The target is an endonuclease domain-containing protein from Bacteroidota, and the sequence used here may be just one domain of it. The site is a surface of helices and neighboring loops, which a 73-residue minibinder meets with two helices and the loop between them.

Target sequence: MNRENQIKNLDYLKERRRNLRKRLTPAEASLWSILKNRQAFGLKFRRQASIENYIVDFYCPKYKIVIELDGEPHFTEDQVNKDRLRDKRFQELGHKVLRYENLHVFDHPDFIFDDIKKIITSP

Starting binder: MSKKEFYRRLKAKAFEELMKAFEQALKEGDKEYALMFRDAQFRVLAKLFPDDPEAYKKVKKELEELFEKYFKQ

All structures here are computed, so every effect on binding is a prediction rather than a measurement. Each trial mutates the best design so far, initially the starting binder, and is compared with it. Mutated residues always belong to the binder, and the partners they touch belong to the target.

Trial 1 makes Phe37→Asp in the second helix, where the ring rests on target Thr25 and Pro26. The variant is predicted to bind far worse, and the model cannot place it with confidence. A likely reason is that a small, charged side chain cannot replace a ring against nonpolar proline.

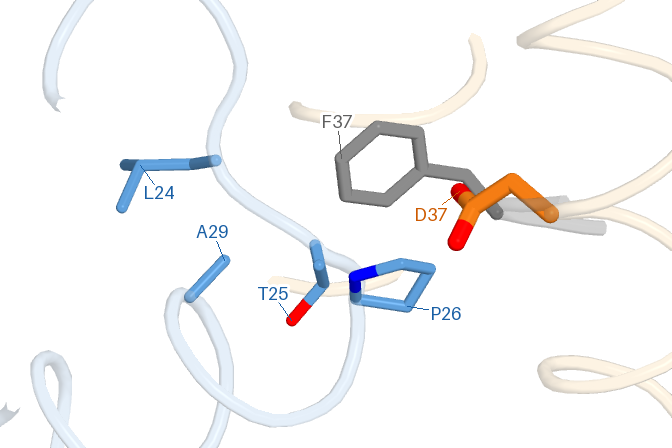
Phe37→Asp overlaid on the earlier pose, with the old side chain gray, the new one orange, and target residues including Thr25 and Pro26 blue. Only one of the repeated predictions is pictured each time, with dashes for its possible hydrogen bonds; some don't hold up in repeat predictions, and the text doesn't count them.

Trial 2 pairs Glu17→Trp with Asp30→Tyr. Glu17 touches target Ala29 and Ser33 and forms a salt bridge with Lys36, while Asp30, in the loop, bridges to Arg23. This design ranks far lower and has no reliable pose. Lost charge pairing or added bulk could be responsible.

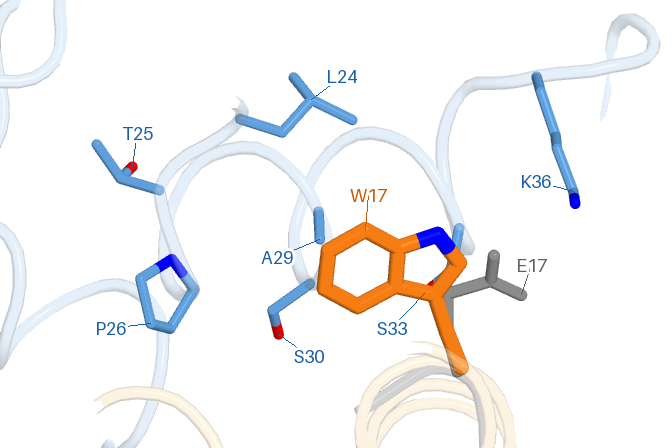
Glu17→Trp overlaid on the earlier pose, near target Ala29, Ser33 and Lys36.

Trial 3 tries Lys47→Glu, at a second-helix position lying against target Asp107. The mutation is predicted to weaken binding greatly. Two negative charges now sit close together and probably repel.

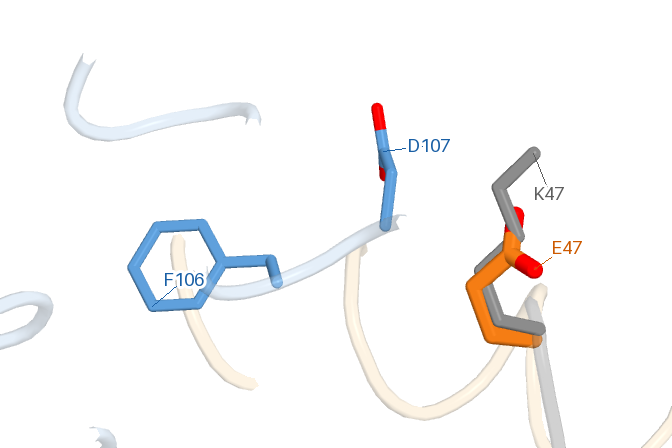
Lys47→Glu beside target Phe106 and Asp107.

Trial 4 combines Lys11→Tyr and Arg43→His. Lys11 touches target Pro109, and Arg43 lies on Leu103 and Phe106 while pairing with Asp107. The result scores below the starting binder. Both new residues keep the packing, and Tyr11 hydrogen-bonds to the Asp107 backbone. However, the salt bridge disappears, as does binder Tyr7's hydrogen bond to target Asp114, and these losses may outweigh the gain.

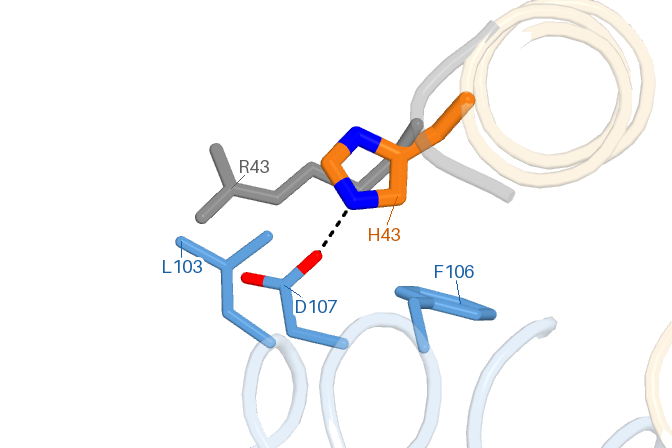
Arg43→His with target Leu103, Phe106 and Asp107.

Trial 5 makes Lys13→Arg and Ala40→Gly. Lys13 hydrogen-bonds to target Gln39, and Ala40 nestles against Pro26 and Phe106. By the model, this variant is much less likely to bind. Arg13 keeps the hydrogen bond, but Gly40 hardly reaches its partners. Suspicion falls on glycine, which removes a methyl group and tends to destabilize helices, though it is not tested alone.

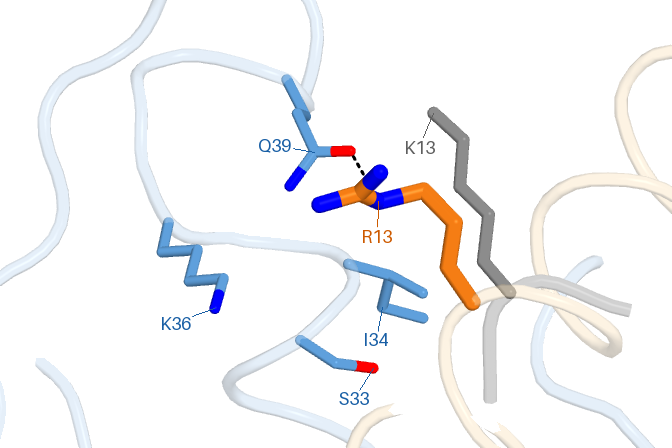
Lys13→Arg near target Ile34 and Gln39.

Trial 6 introduces Asp30→Asn at the salt bridge to target Arg23, and Val44→Thr at a contact with Phe106. Predicted binding is far worse. Both new side chains only graze their partners, and binder Tyr33 loses its hydrogen bond to the target Leu24 backbone. Similar shape seems insufficient when one mutation removes a charge and the other makes a nonpolar contact polar.

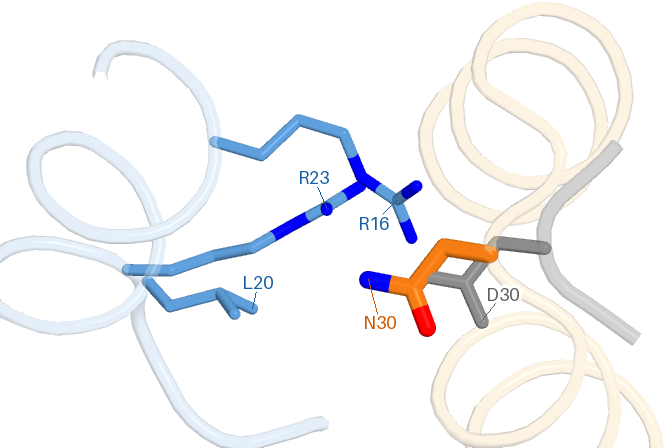
Asp30→Asn near target Arg16, Leu20 and Arg23.

Trial 7 tests Leu10→Tyr and Met36→Phe. Leu10 sits against target Ile34 and Phe113, and Met36 against Pro26. The pair ranks far lower. Tyr10 hydrogen-bonds to target Ser30 and the Val105 backbone but leaves Phe113, while Phe36 adds Thr25. Binder Tyr7 loses Asp114 and Lys11 loses Pro109, so the larger rings may disturb the first helix's fit despite the new bonds.

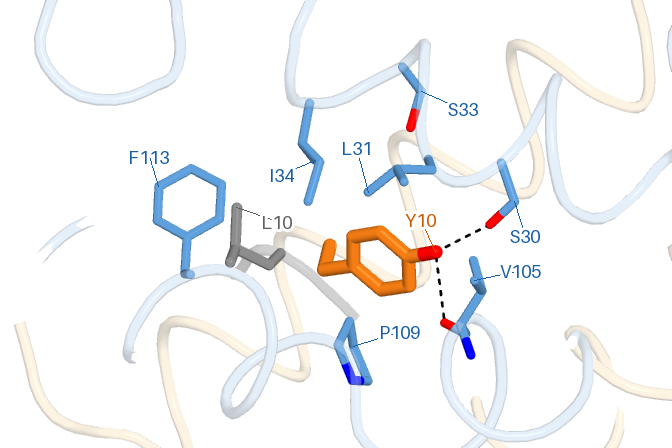
Leu10→Tyr among target Ser30, Ile34, Val105, Pro109 and Phe113.

Trial 8 makes Lys11→His, where the first helix touches target Pro109. It is predicted to bind better and becomes the best design so far. His11 retains Pro109 and hydrogen-bonds to the Phe106 backbone, while binder Leu10 gains contact with Asp110. The compact ring plausibly combines packing with a well-placed polar group.

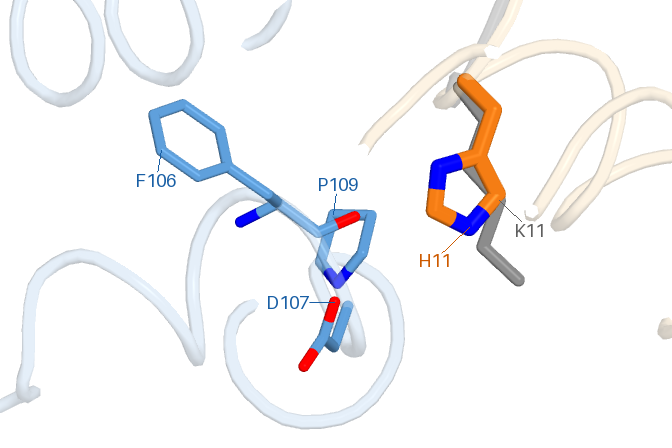
Lys11→His with target Phe106, Asp107 and Pro109.

Trial 9 brings Ala14→Gln and Glu17→Met. Ala14 touches target Ser30, and Glu17 now touches Ser33 while pairing with Lys36. Together the mutations are predicted to strengthen binding, and both are carried forward. Gln14 keeps Ser30, reaches Pro109 and hydrogen-bonds to the Val105 backbone, while Met17 lies along Ala29, Ser33 and Lys36. This fuller fit may repay the lost salt bridge, but neither mutation can be credited separately.

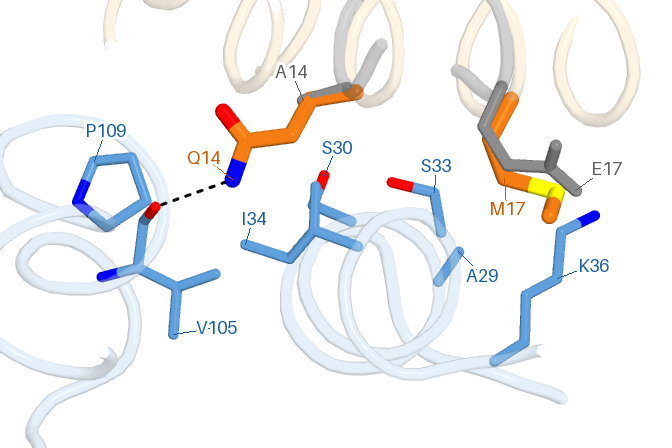
Ala14→Gln and Glu17→Met with target Ala29, Ser30, Ser33, Lys36, Val105 and Pro109.

Trial 10 applies Asp30→Gly to the partner of target Arg23, and Phe37→Ile to the ring on Thr25 and Pro26. It scores far below the best design so far. Gly30 scarcely meets Arg23, and Ile37 only brushes Pro26. The missing charge and the shorter, branched side chain may both contribute.

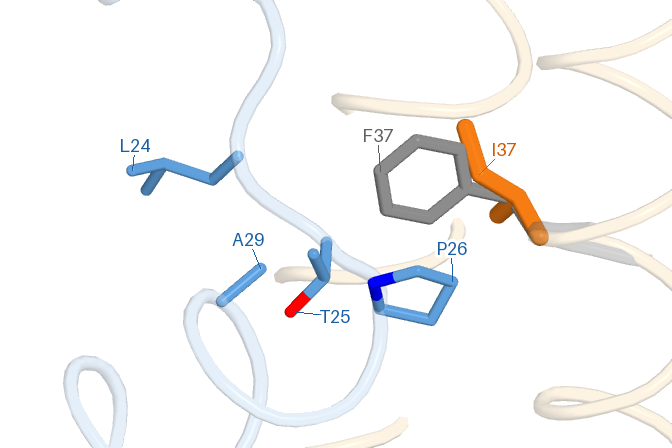
Phe37→Ile beside target Thr25 and Pro26.

Trial 11 changes the same ring on target Thr25 and Pro26 with Phe37→Met. Predicted binding is essentially unchanged, and Phe37 stays. Methionine gives up Thr25 but holds Pro26, suggesting that nonpolar reach to the proline matters more than aromatic character.

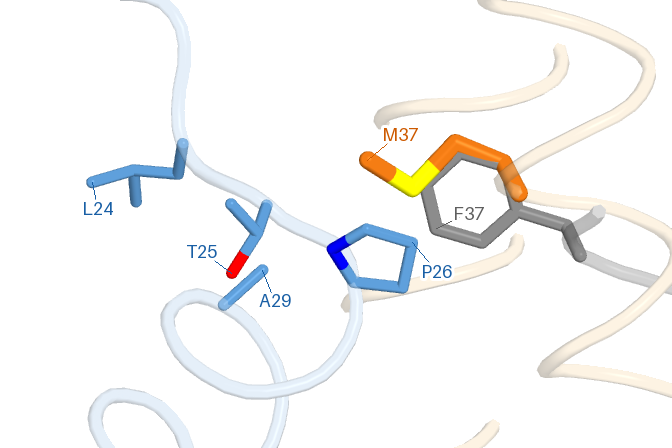
Phe37→Met beside target Thr25 and Pro26.

Trial 12 joins Gln14→Met with Lys47→Glu. Gln14 contacts target Ser30, Pro109 and the Val105 backbone, and Lys47 touches Asp107. The model makes this variant much less likely to bind. It adopts a different pose, with Met14 on Pro26 and Phe106 and Glu47 lacking a steady partner. Lys47→Glu is already costly alone, so the effect of losing glutamine's hydrogen bond remains uncertain.

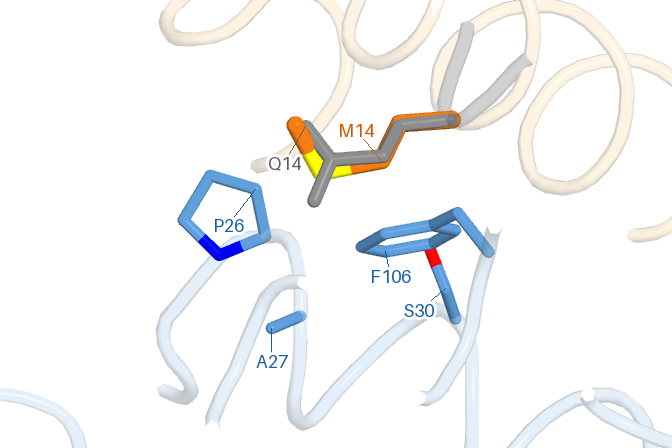
Gln14→Met near target Pro26, Ser30 and Phe106, with the old binder overlaid on the new pose.

Trial 13 makes Leu10→Ile and Lys47→Arg. Leu10 touches target Ile34, Pro109 and Phe113, and Lys47 lies against Asp107. The design ranks lower. Ile10 keeps the same partners and Arg47 even adds a salt bridge to Asp107, so the contacts do not explain the result.

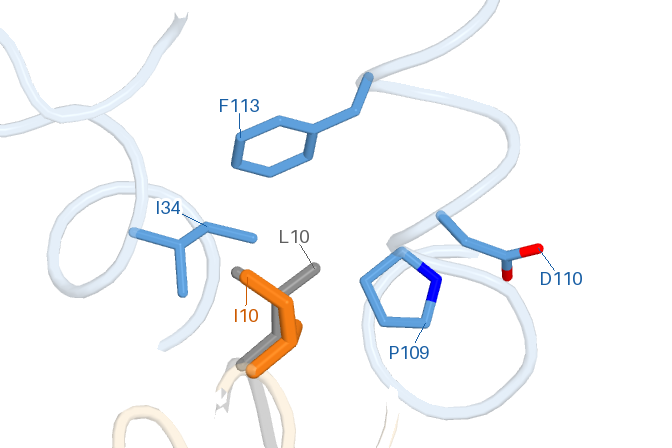
Leu10→Ile among target Ile34, Pro109 and Phe113.

Trial 14 tries Phe6→Ile and Lys13→Leu, replacing a ring on target Phe113 and a hydrogen-bond partner of Gln39. It scores above the best design so far, and both mutations are kept. Ile6 has no lasting contact, while Leu13 settles on Ile34. Elsewhere, binder Leu10 touches Asp110, the Gln14 backbone hydrogen-bonds to target Ser33, and Lys47 forms a salt bridge with Asp107. Nonpolar packing and a subtle resettling may explain the pair's advantage.

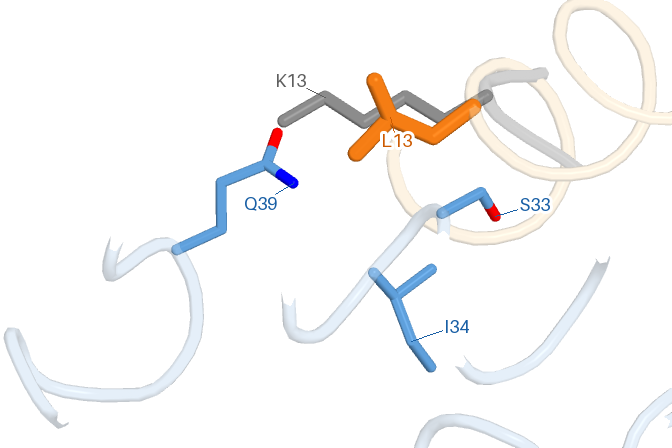
Lys13→Leu near target Ser33, Ile34 and Gln39.

Trial 15 combines Tyr33→Arg and Met36→Ala. Tyr33 lies on target Arg23 and Leu24 and hydrogen-bonds to the Leu24 backbone, while Met36 touches Pro26. The variant ranks about level and is not adopted. Arg33 preserves the hydrogen bond despite the like charge of Arg23 nearby. Ala36 only skims Pro26 and binder Ala40 loses it, so this patch apparently tolerates some thinning.

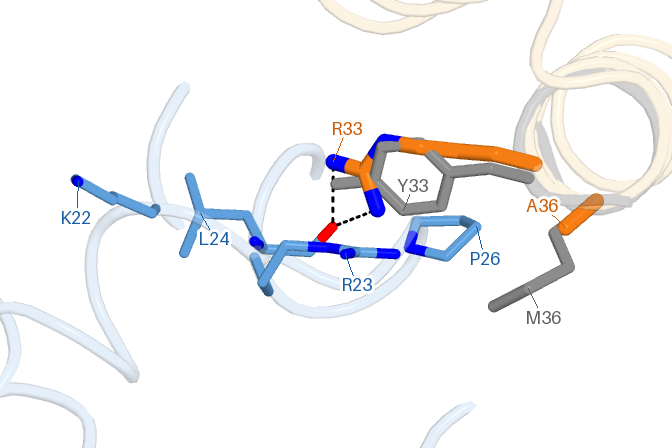
Tyr33→Arg and Met36→Ala with target Arg23, Leu24 and Pro26.

Trial 16 pairs Ala12→Ile, at a position without steady target contact, with Tyr33→Arg, at the ring on target Arg23 and Leu24. It scores about the same, and neither mutation is kept. Ile12 finds no partner, while Arg33 touches Arg23 and again bonds to the Leu24 backbone. That bond may matter more than which side chain is there.

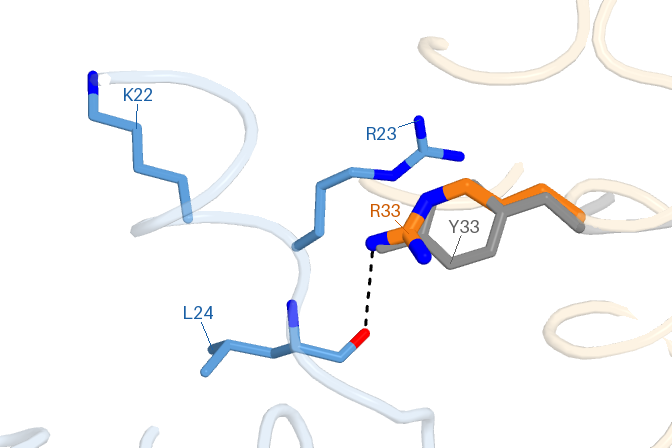
Tyr33→Arg near target Lys22, Arg23 and Leu24.

Trial 17 makes Met17→Val and Arg43→Tyr. Met17 spans target Ala29, Ser33 and Lys36, and Arg43 covers Leu103 and Phe106 while bridging to Asp107. The pair is predicted to weaken binding sharply. Val17 falls short of Lys36, Tyr43 keeps the packing but trades the salt bridge for a hydrogen bond, and binder Gln14 loses Ser33 and Pro109. Lost reach and lost charge are both plausible causes.

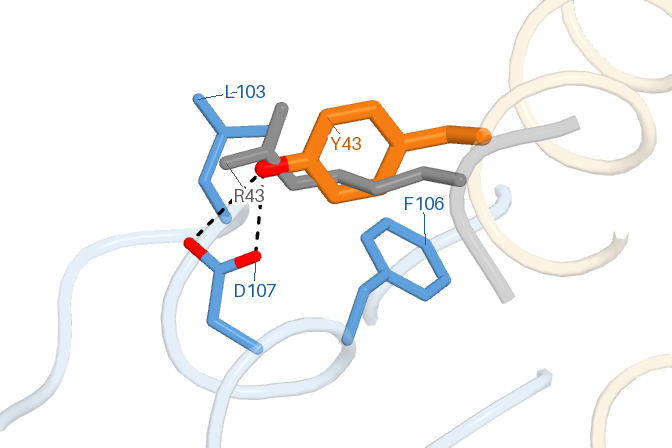
Arg43→Tyr with target Leu103, Phe106 and Asp107.

The overall best design comes from trial 14 and carries Phe6→Ile, Lys11→His, Lys13→Leu, Ala14→Gln and Glu17→Met. It is predicted to bind far better than the starting binder, with a confidently modeled interface.

Final binder: MSKKEIYRRLHALQFEMLMKAFEQALKEGDKEYALMFRDAQFRVLAKLFPDDPEAYKKVKKELEELFEKYFKQ

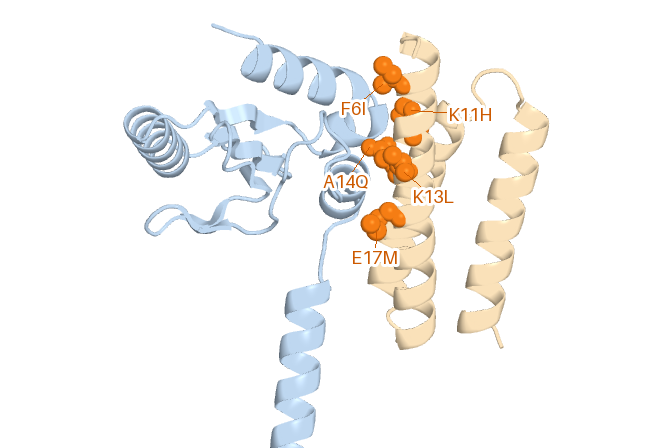
The final complex, with the target pale blue, the binder pale orange, and side chains that differ from the start as orange spheres.

Along the binder's first helix, the predictions favor nonpolar packing mixed with hydrogen bonds to the target backbone. Leu10 and Leu13 cover target Ile34, Met17 stretches from Ala29 to Lys36, and His11 and Gln14 bond to the backbones of Phe106 and Val105. Of these, only His11 is tested alone. On the second helix, they favor a far-reaching nonpolar side chain, phenylalanine or methionine, at position 37 against target Pro26, with Ala40 and Val44 on Phe106. Matching charges flank this patch: binder Asp30 faces target Arg23, and binder Arg43 and Lys47 face Asp107.

Binder position 33 tolerates arginine, even alongside alanine at 36. The clearest things to avoid are acidic residues at 37 and 47. Paired mutations also caution, less directly, against removing the charges at 30 and 43, placing tyrosine at 10, or giving up the small nonpolar contacts at 40 and 44.